The target was a bacterial ParE-like toxin domain-containing protein.

Target sequence: MKSETTEKFRLLFAAAPKDCQIRIRGAYRLWKKNPLHPSLRFKKVHPCLPIYSARVDLDWRAVGILEESTLIWFWVGPHQQYEALLKLLLNR

Starting nanobody (VHH), with residues numbered straight along the chain: QVQLQESGGGSVQPGGSLTLSCAASGYTDGIYVMGWFRQAPGKENEGVAAIIVPVGYTTYADSVKGRFTISRDNAKDTVYLRMNSLKPEDTAIYYCASRVLDPETSEVYIYWGQGTQVTVSS

A model of the two together, with the target as the first chain:
Amino acid sequence: MKSETTEKFRLLFAAAPKDCQIRIRGAYRLWKKNPLHPSLRFKKVHPCLPIYSARVDLDWRAVGILEESTLIWFWVGPHQQYEALLKLLLNR
Amino acid sequence: QVQLQESGGGSVQPGGSLTLSCAASGYTDGIYVMGWFRQAPGKENEGVAAIIVPVGYTTYADSVKGRFTISRDNAKDTVYLRMNSLKPEDTAIYYCASRVLDPETSEVYIYWGQGTQVTVSS
């Protein structure tokens, strides 16, 4: 599966704590090798839209949208904001 | 905090075109959903089109697919709804709306514009 990042994703990455940045890079490398790796919990998280999440660590998540066989990573951040993001993207 | 200002409504004959604009202000950087809803007399409020900012992914109600296009000017915080092949059943008050995540509270808020009338009649 091909992947890209948005400018917003890269800004969120740059604003993350340094230890989180290391773990985000590690999760991305793992995802590229094996997106089905159990520690990633890579899955579709929206019932209608092709939106996927991956686990970065105990708290942090990354979110992407699948367009034409390319996963576009557009968000990364802590779990509370991730849950709010899912509410934002769900219909309502 | 977020303010939405619609413009571009009016009267047009069947088959005509209109473009609505929604200028947004007062928001912070982030991910949000902007879109258009409409309410015709005697009907429930209906979602028309939406765009996920800044990703750019768009969705449409079945009744407008192929006729309406939502777009965003990245240089301005303005969203457009280009409406082609207008029909009398498209007559409604059109509302711009924005669903925004507050980064401090992690709450989702919904902001509405004042509405703009679109009338399609001969």

All structures, contacts and changes in affinity described here were computed, and none was checked by experiment.

Design 1 joined V33W in CDR1 to I52R in CDR2. Predicted affinity fell sharply, and the starting sequence remained the running best. Val33 had only brushed the target's Leu88 and Leu89, while Ile52 sat against Leu89. With both mutations, the model could no longer place the binder reliably. Arg52 probably brought charge to a greasy spot, but the bulk of Trp33 may have mattered just as much.

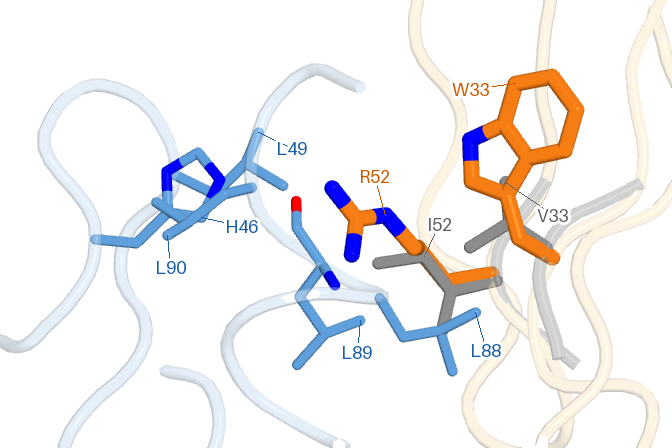
V33W and I52R, with the old side chains in gray and the new ones in orange, laid onto the starting pose beside the target's Leu49, Leu88 and Leu89 in blue. Throughout, dashed lines are the polar contacts of just the one model drawn; only those that persist from model to model count as bonds in the text.

Design 2 carried V33T + L101R + S106A, the last two in CDR3. It was predicted to bind far more weakly than the running best, which stayed unchanged. Leu101 had rested on the target's Ala84, and Ser106 had lightly touched Gln80, Gln81 and Ala84. No dependable pose came back for the variant. A charged Arg101 facing a small nonpolar residue is a plausible cause, though the three changes were not separated.

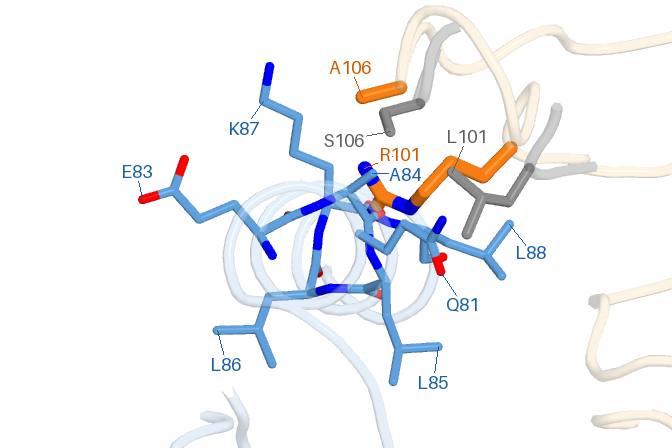
L101R and S106A laid onto the starting pose, near the target's Gln81, Ala84, Leu85 and Leu88.

Design 3 paired Y32N in CDR1 with Y57S in CDR2. The result was a plain drop in predicted affinity, so neither mutation was kept. Tyr57 had covered the target's Leu49, Pro50, Ile65 and Glu67; Ser57 reached only Leu49. Position 32 grazed Leu88 before and after. Small new contacts from Val55, Thr59 and Leu101 did not make up the difference, perhaps because Ser was too small to replace the broad Tyr ring.

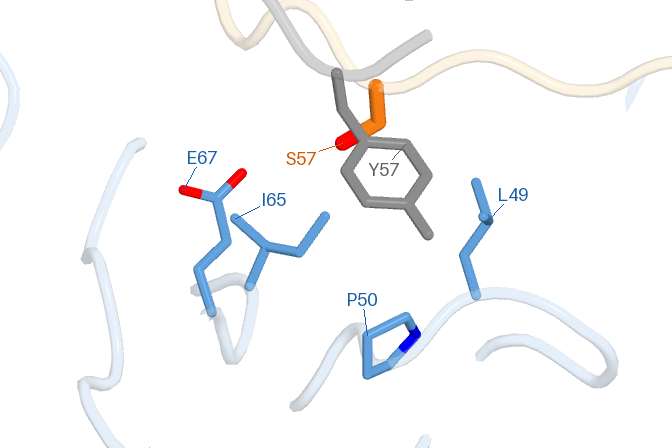
Y57S beside the target's Leu49, Pro50, Ile65 and Glu67.

Design 4 made two changes in CDR1, G30N + Y32F. Predicted affinity rose by a wide margin, and both mutations were carried forward in a new running best. Gly30 had barely met the target's Lys8, whereas Asn30 hydrogen-bonded to it. Phe32 now lay against Lys8, Trp75, Leu85 and Leu88, where Tyr32 had only skimmed Leu88. The backbone of Asp29 also gained a hydrogen bond to Lys8. Ile31 gave up Trp75 and Leu85, a cost that was apparently outweighed. The polar side chain at 30 likely helped, but its share could not be told from that of Phe32.

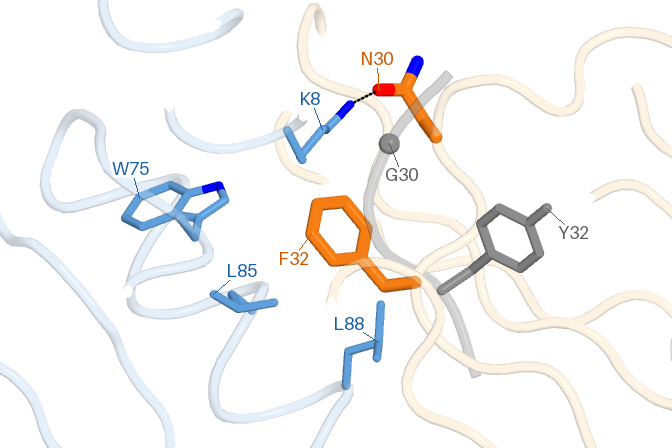
G30N and Y32F around the target's Lys8, Trp75, Leu85 and Leu88.

Design 5 put Tyr back at position 32 and altered CDR3 twice: F32Y + P103E + S106A. It was predicted to bind more tightly, and all three mutations entered the running best. Tyr32 kept every contact Phe32 had made, and Ala106 still touched the target's Gln80 and Gln81 as Ser106 had. The visible change was at 103. Pro103 had offered only a backbone hydrogen bond to Gln81; Glu103 kept that, hydrogen-bonded to Trp75 and lay against Leu12. Those additions may explain the gain, though the design did not isolate them.

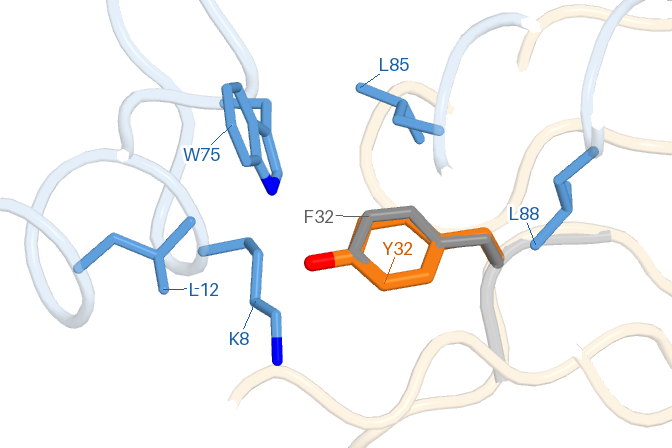
F32Y among the target's Lys8, Leu12, Trp75, Leu85 and Leu88.

Design 6 tested R99K + E103P, both in CDR3. Predicted affinity was essentially unchanged, and the running best was left as it was. Arg99 had touched the target's Leu88 and Asn91 and hydrogen-bonded to the backbone of Asn91. Lys99 did all of this and added a hydrogen bond to the backbone of Leu88. Pro103, meanwhile, lost Leu12 and Trp75. The two effects may have cancelled, which would fit Lys sharing Arg's positive charge.

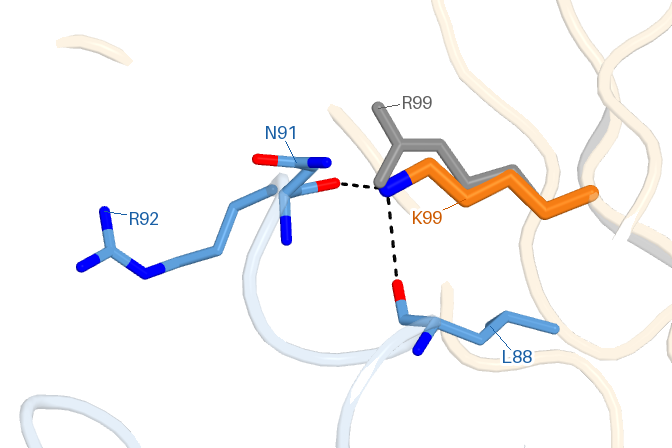
R99K near the target's Leu88, Asn91 and Arg92.

Design 7 combined P54A + Y57K in CDR2 with E104Y in CDR3. Predicted affinity dropped steeply, and nothing was carried over. In the running best, Pro54 sat against the target's Lys8 and Phe74, Tyr57 against Pro50, Ile65 and Glu67, and Glu104 just reached Gln81. The variant had no trustworthy pose. Lys57 might have been drawn to Glu67 by charge, but it lacked the aromatic ring that had covered the neighboring nonpolar residues.

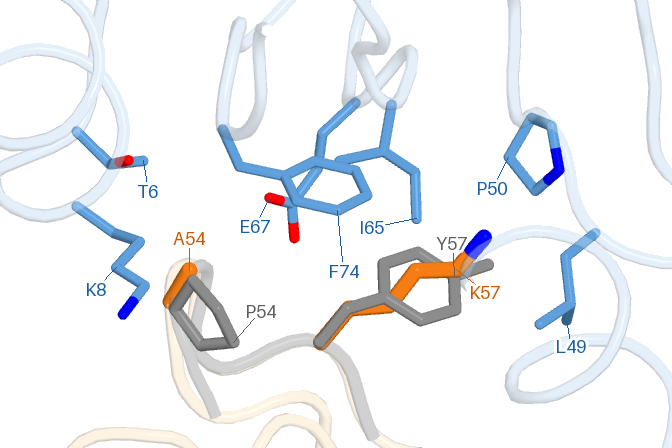
P54A and Y57K laid onto the earlier pose, near the target's Lys8, Pro50, Ile65, Glu67 and Phe74.

Design 8 held two CDR3 mutations, L101M + A106I. It was predicted to bind more weakly, by a clear but not extreme amount, and the running best stood. Leu101 had rested on the target's Leu85; Met101 moved to Gln81 and Ala84. Ile106 kept Gln80 and Gln81, yet Glu103 lost both Leu12 and its hydrogen bond to Trp75. The bulkier residue at 106 may have disturbed this part of the loop.

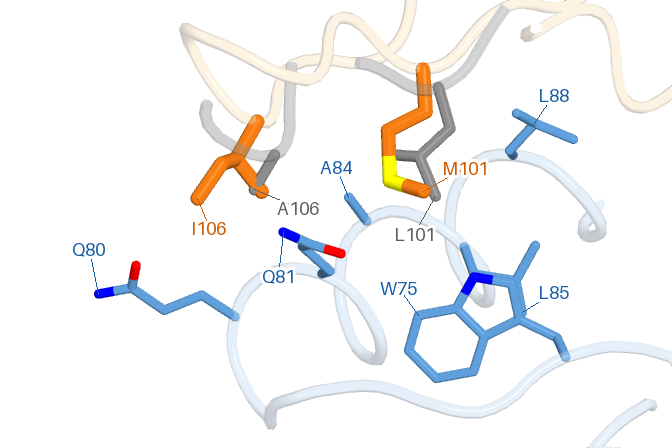
L101M and A106I beside the target's Gln80, Gln81, Ala84 and Leu85.

Design 9 brought together P54F, E103K and V108L. The predicted loss of affinity was large, and all three were dropped. Phe54 kept the target's Lys8 but not Phe74. Lys103 retained only the backbone hydrogen bond to Gln81, losing Leu12 and Trp75. Leu108 held Ala84 and Leu88 and even added Lys87. Reversing the charge at 103, in a region that includes the target's Lys8, was probably unhelpful.

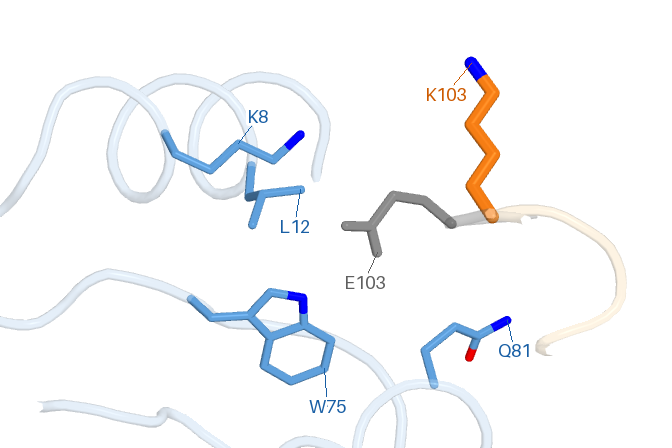
E103K near the target's Lys8, Leu12, Trp75 and Gln81.

Design 10 was L101M + A106L. Predicted affinity fell heavily, leaving the running best in place. Locally little seemed wrong: Met101 kept the target's Leu85 and gained Ala84, and Leu106 still met Gln80 and Gln81. Elsewhere, Asn30 lost its hydrogen bond to Lys8, and Glu103 exchanged Leu12 and Trp75 for a salt bridge with Lys8. As in design 8, extra bulk at 106 may have pushed the loop out of place, but Met101 was present both times.

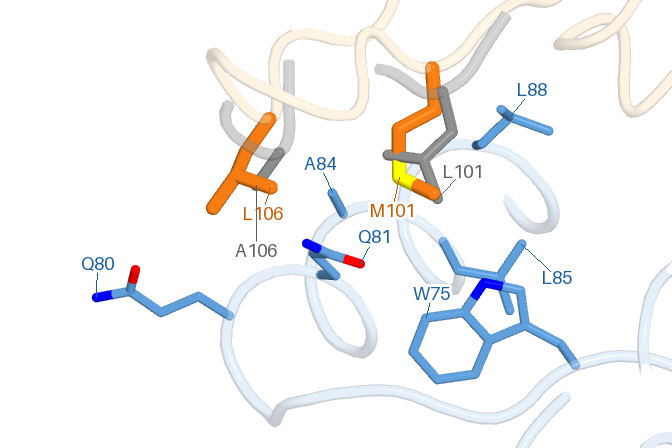
L101M and A106L beside the target's Gln80, Gln81, Ala84 and Leu85.

Design 11 spread its mutations over all three loops: N30L + P54R + R99Y. It was predicted to bind much more weakly and was not kept. The modelled complex gave no reliable placement, so no new contacts could be read. Leu30 could not have repeated Asn30's side-chain hydrogen bond to the target's Lys8, and Arg54 would have placed a second positive charge near that Lys. Either could have contributed, as could the loss of Arg99.

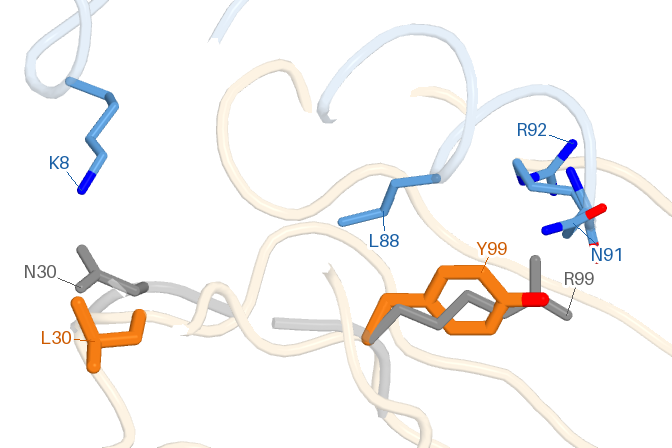
N30L and R99Y laid onto the earlier pose, near the target's Lys8, Leu88 and Asn91.

Design 12 revisited CDR2 with P54F + T59V. Predicted affinity declined plainly, and the running best did not change. Val59 kept the target's Leu49, as Thr59 had. Phe54 again held Lys8 but lost Phe74. Farther away, Asp29 lost its backbone hydrogen bond to Lys8, and Glu103 left Leu12 and Trp75 to form a salt bridge with Lys8. The larger ring at 54 may have unsettled the contacts around Lys8.

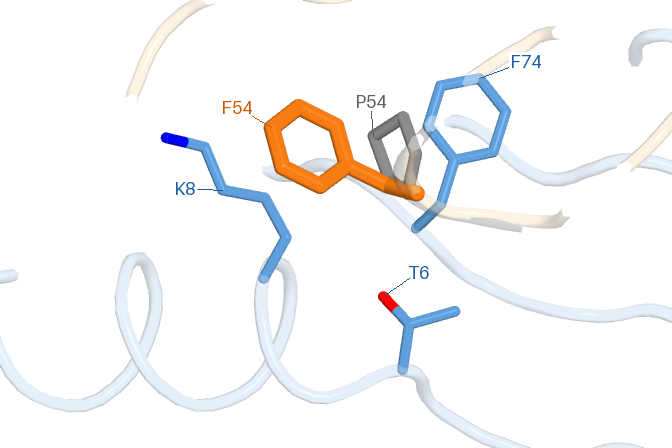
P54F near the target's Thr6, Lys8 and Phe74.

Design 13 set Y32F beside Y57I. The predicted weakening was severe, and neither mutation was adopted. Phe32 kept all of Tyr32's contacts and added the target's Phe74. Ile57 still touched Ile65 and Glu67 but not Pro50. Since Phe32 had already served in an earlier running best, the loss of the aromatic ring at 57 was the likelier cause, though the contact changes looked small for so large a fall.

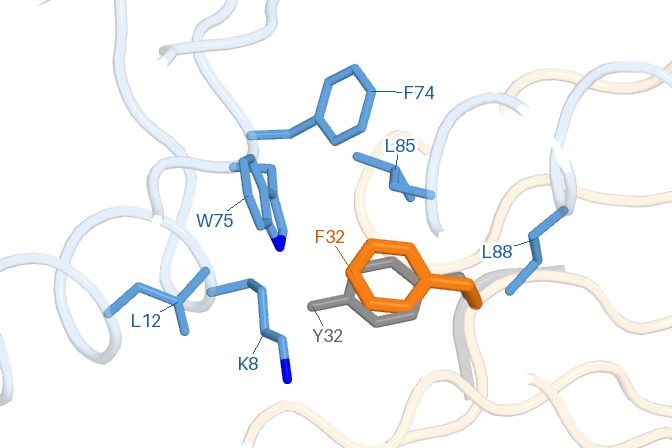
Y32F among the target's Lys8, Phe74, Trp75, Leu85 and Leu88.

Design 14 changed CDR3 through L101F + T105H. Predicted affinity went down by a large amount, and the running best was retained. Phe101 left the target's Leu85 for Ala84 and Leu88, while His105 lost the faint touch Thr105 had made on Gln80. Contacts also vanished in other loops: Asp29 and Pro54 each let go of Lys8, and Val33 of Leu88. Phe was perhaps too large for the space Leu101 had filled.

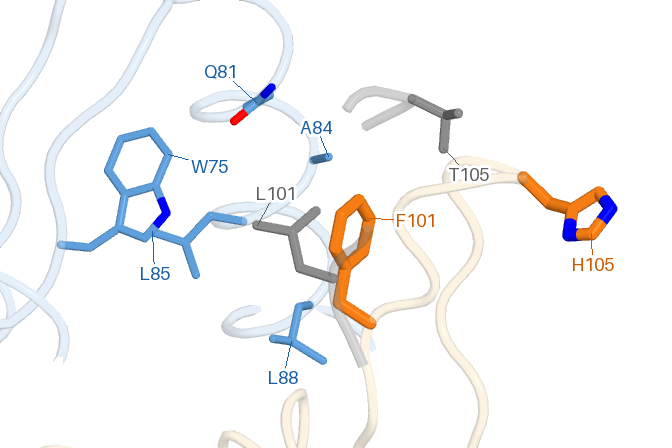
L101F and T105H near the target's Gln81, Ala84, Leu85 and Leu88.

Design 15 altered CDR2 at three places, I52F + P54E + T59S. It was predicted to bind far more weakly, and none of the changes survived. Phe52 stayed on the target's Leu89. Glu54 kept Lys8 but lost Phe74, and Ser59 lost Leu49, which Tyr57 picked up instead. Val33 also came away from Leu88. An acidic residue near Lys8 might have seemed favorable by charge, yet it did not rescue the design. The listed contacts did not fully account for the size of the drop.

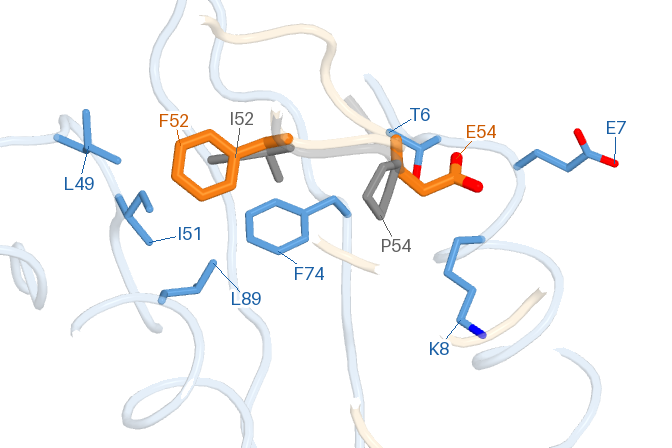
I52F and P54E near the target's Lys8, Phe74 and Leu89.

Design 16 consisted of V55F + T59D in CDR2 and R99L in CDR3. A steep fall in predicted affinity followed, so the running best carried on. Val55 had sat against the target's Ile65 and Phe74, Thr59 against Leu49, and Arg99 had hydrogen-bonded to the backbone of Asn91. The variant produced no pose worth trusting. Leu99 could not have made that side-chain hydrogen bond, and Asp59 would have set a charge beside nonpolar Leu49; either may have hurt.

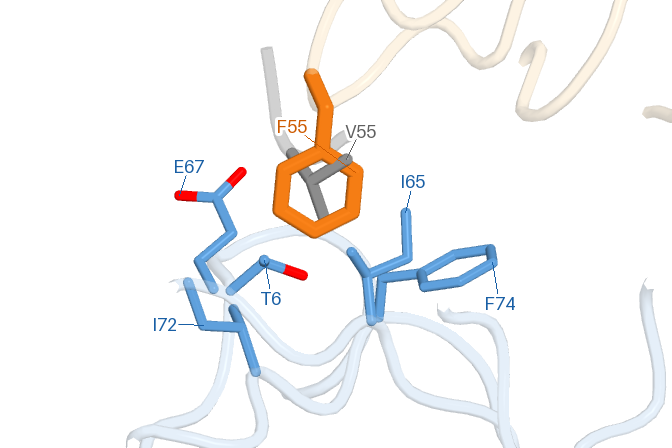
V55F near the target's Ile65, Glu67 and Phe74.

Design 17 trimmed three contact residues with Y57N + R99S + L101A. Predicted affinity collapsed, and the running best held. Asn57 kept only the target's Ile65, Ser99 only Leu88, and Ala101 merely grazed Leu12. The binder shifted in the model: Tyr32 moved from Leu85 and Leu88 toward Leu12 and the backbone of Lys8, and Asn30 lost its hydrogen bond to Lys8. Smaller side chains at all three positions probably left too little to anchor the original placement.

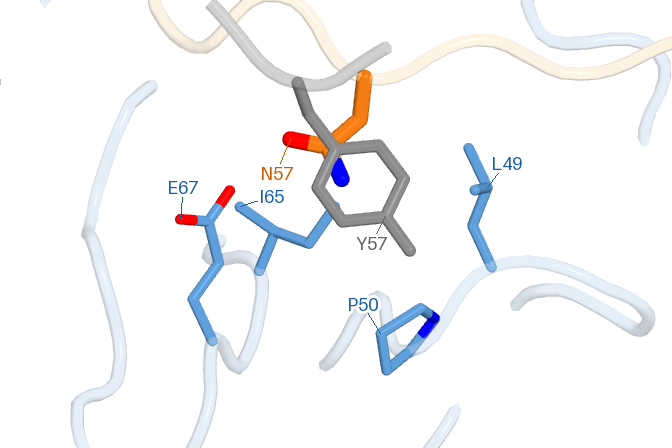
Y57N beside the target's Leu49, Pro50, Ile65 and Glu67.

Design 18 united P54V with A106Q and V108S. It was predicted to bind much more weakly, and its mutations were discarded. Pro54 had touched the target's Lys8 and Phe74, Ala106 Gln80 and Gln81, and Val108 Ala84 and Leu88. No credible pose remained. Ser108 was smaller and more polar than Val, a poor match for Ala84 and Leu88, but the blame could not be assigned to one position.

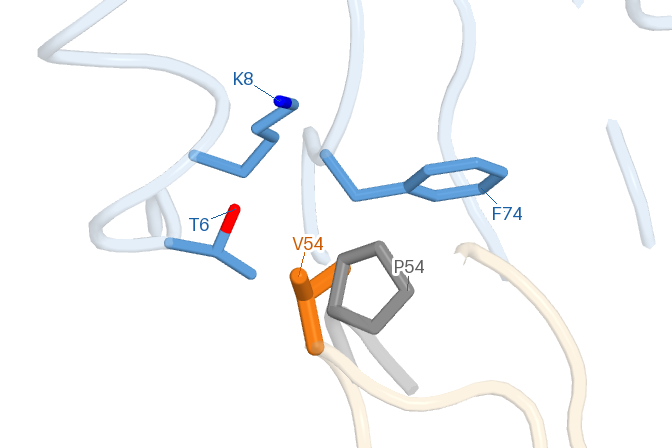
P54V laid onto the earlier pose, near the target's Thr6, Lys8 and Phe74.

The overall best was therefore design 5, which differed from the starting nanobody by G30N + P103E + S106A and was predicted to bind far more tightly than it.

Best sequence: QVQLQESGGGSVQPGGSLTLSCAASGYTDNIYVMGWFRQAPGKENEGVAAIIVPVGYTTYADSVKGRFTISRDNAKDTVYLRMNSLKPEDTAIYYCASRVLDEETAEVYIYWGQGTQVTVSS

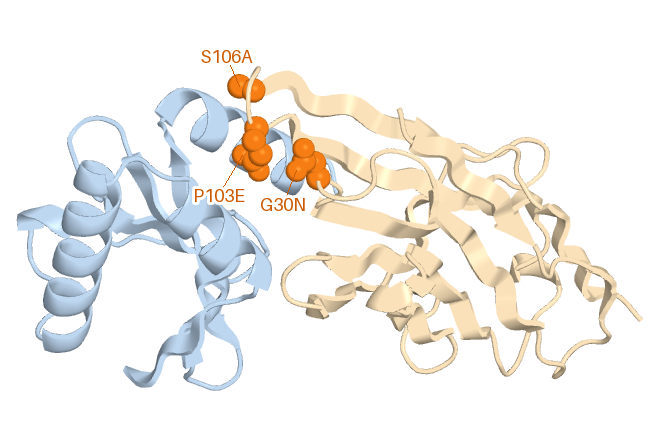
The whole complex, with the target in pale blue, the binder in pale orange and the side chains that differ from the start as orange spheres.

Every design changed at least two residues, so these lessons are leanings of the predictions, not proven rules. Around the target's Lys8 and Trp75, they favored Asn30, with a side chain able to hydrogen-bond to Lys8, and an aromatic residue at 32, where Tyr and Phe both appeared in improved designs. At 57 they favored Tyr against Pro50, Ile65 and Glu67: Ser, Lys, Ile and Asn all came with losses. Pro54 was best left alone, since Ala, Phe, Arg, Glu and Val all appeared in weaker designs.

Near Leu88 and Leu89, compact nonpolar residues at 33, 52 and 108 were favored. So was Leu101 near Leu85, where Arg, Met, Phe and Ala each accompanied a loss. Position 99 seemed to want a positive, hydrogen-bonding side chain, either Arg or Lys, to reach the backbone near the end of the target chain. Ala suited 106, while the larger Ile, Leu and Gln came with losses. Glu103 arrived with a gain, but its own value stayed uncertain because Pro103 with Lys99 did equally well; Lys103 appeared only in a much weaker design. Overall, the predictions advised against placing charge on the leucine-rich surface, shrinking the Tyr57 contact or adding bulk at 106.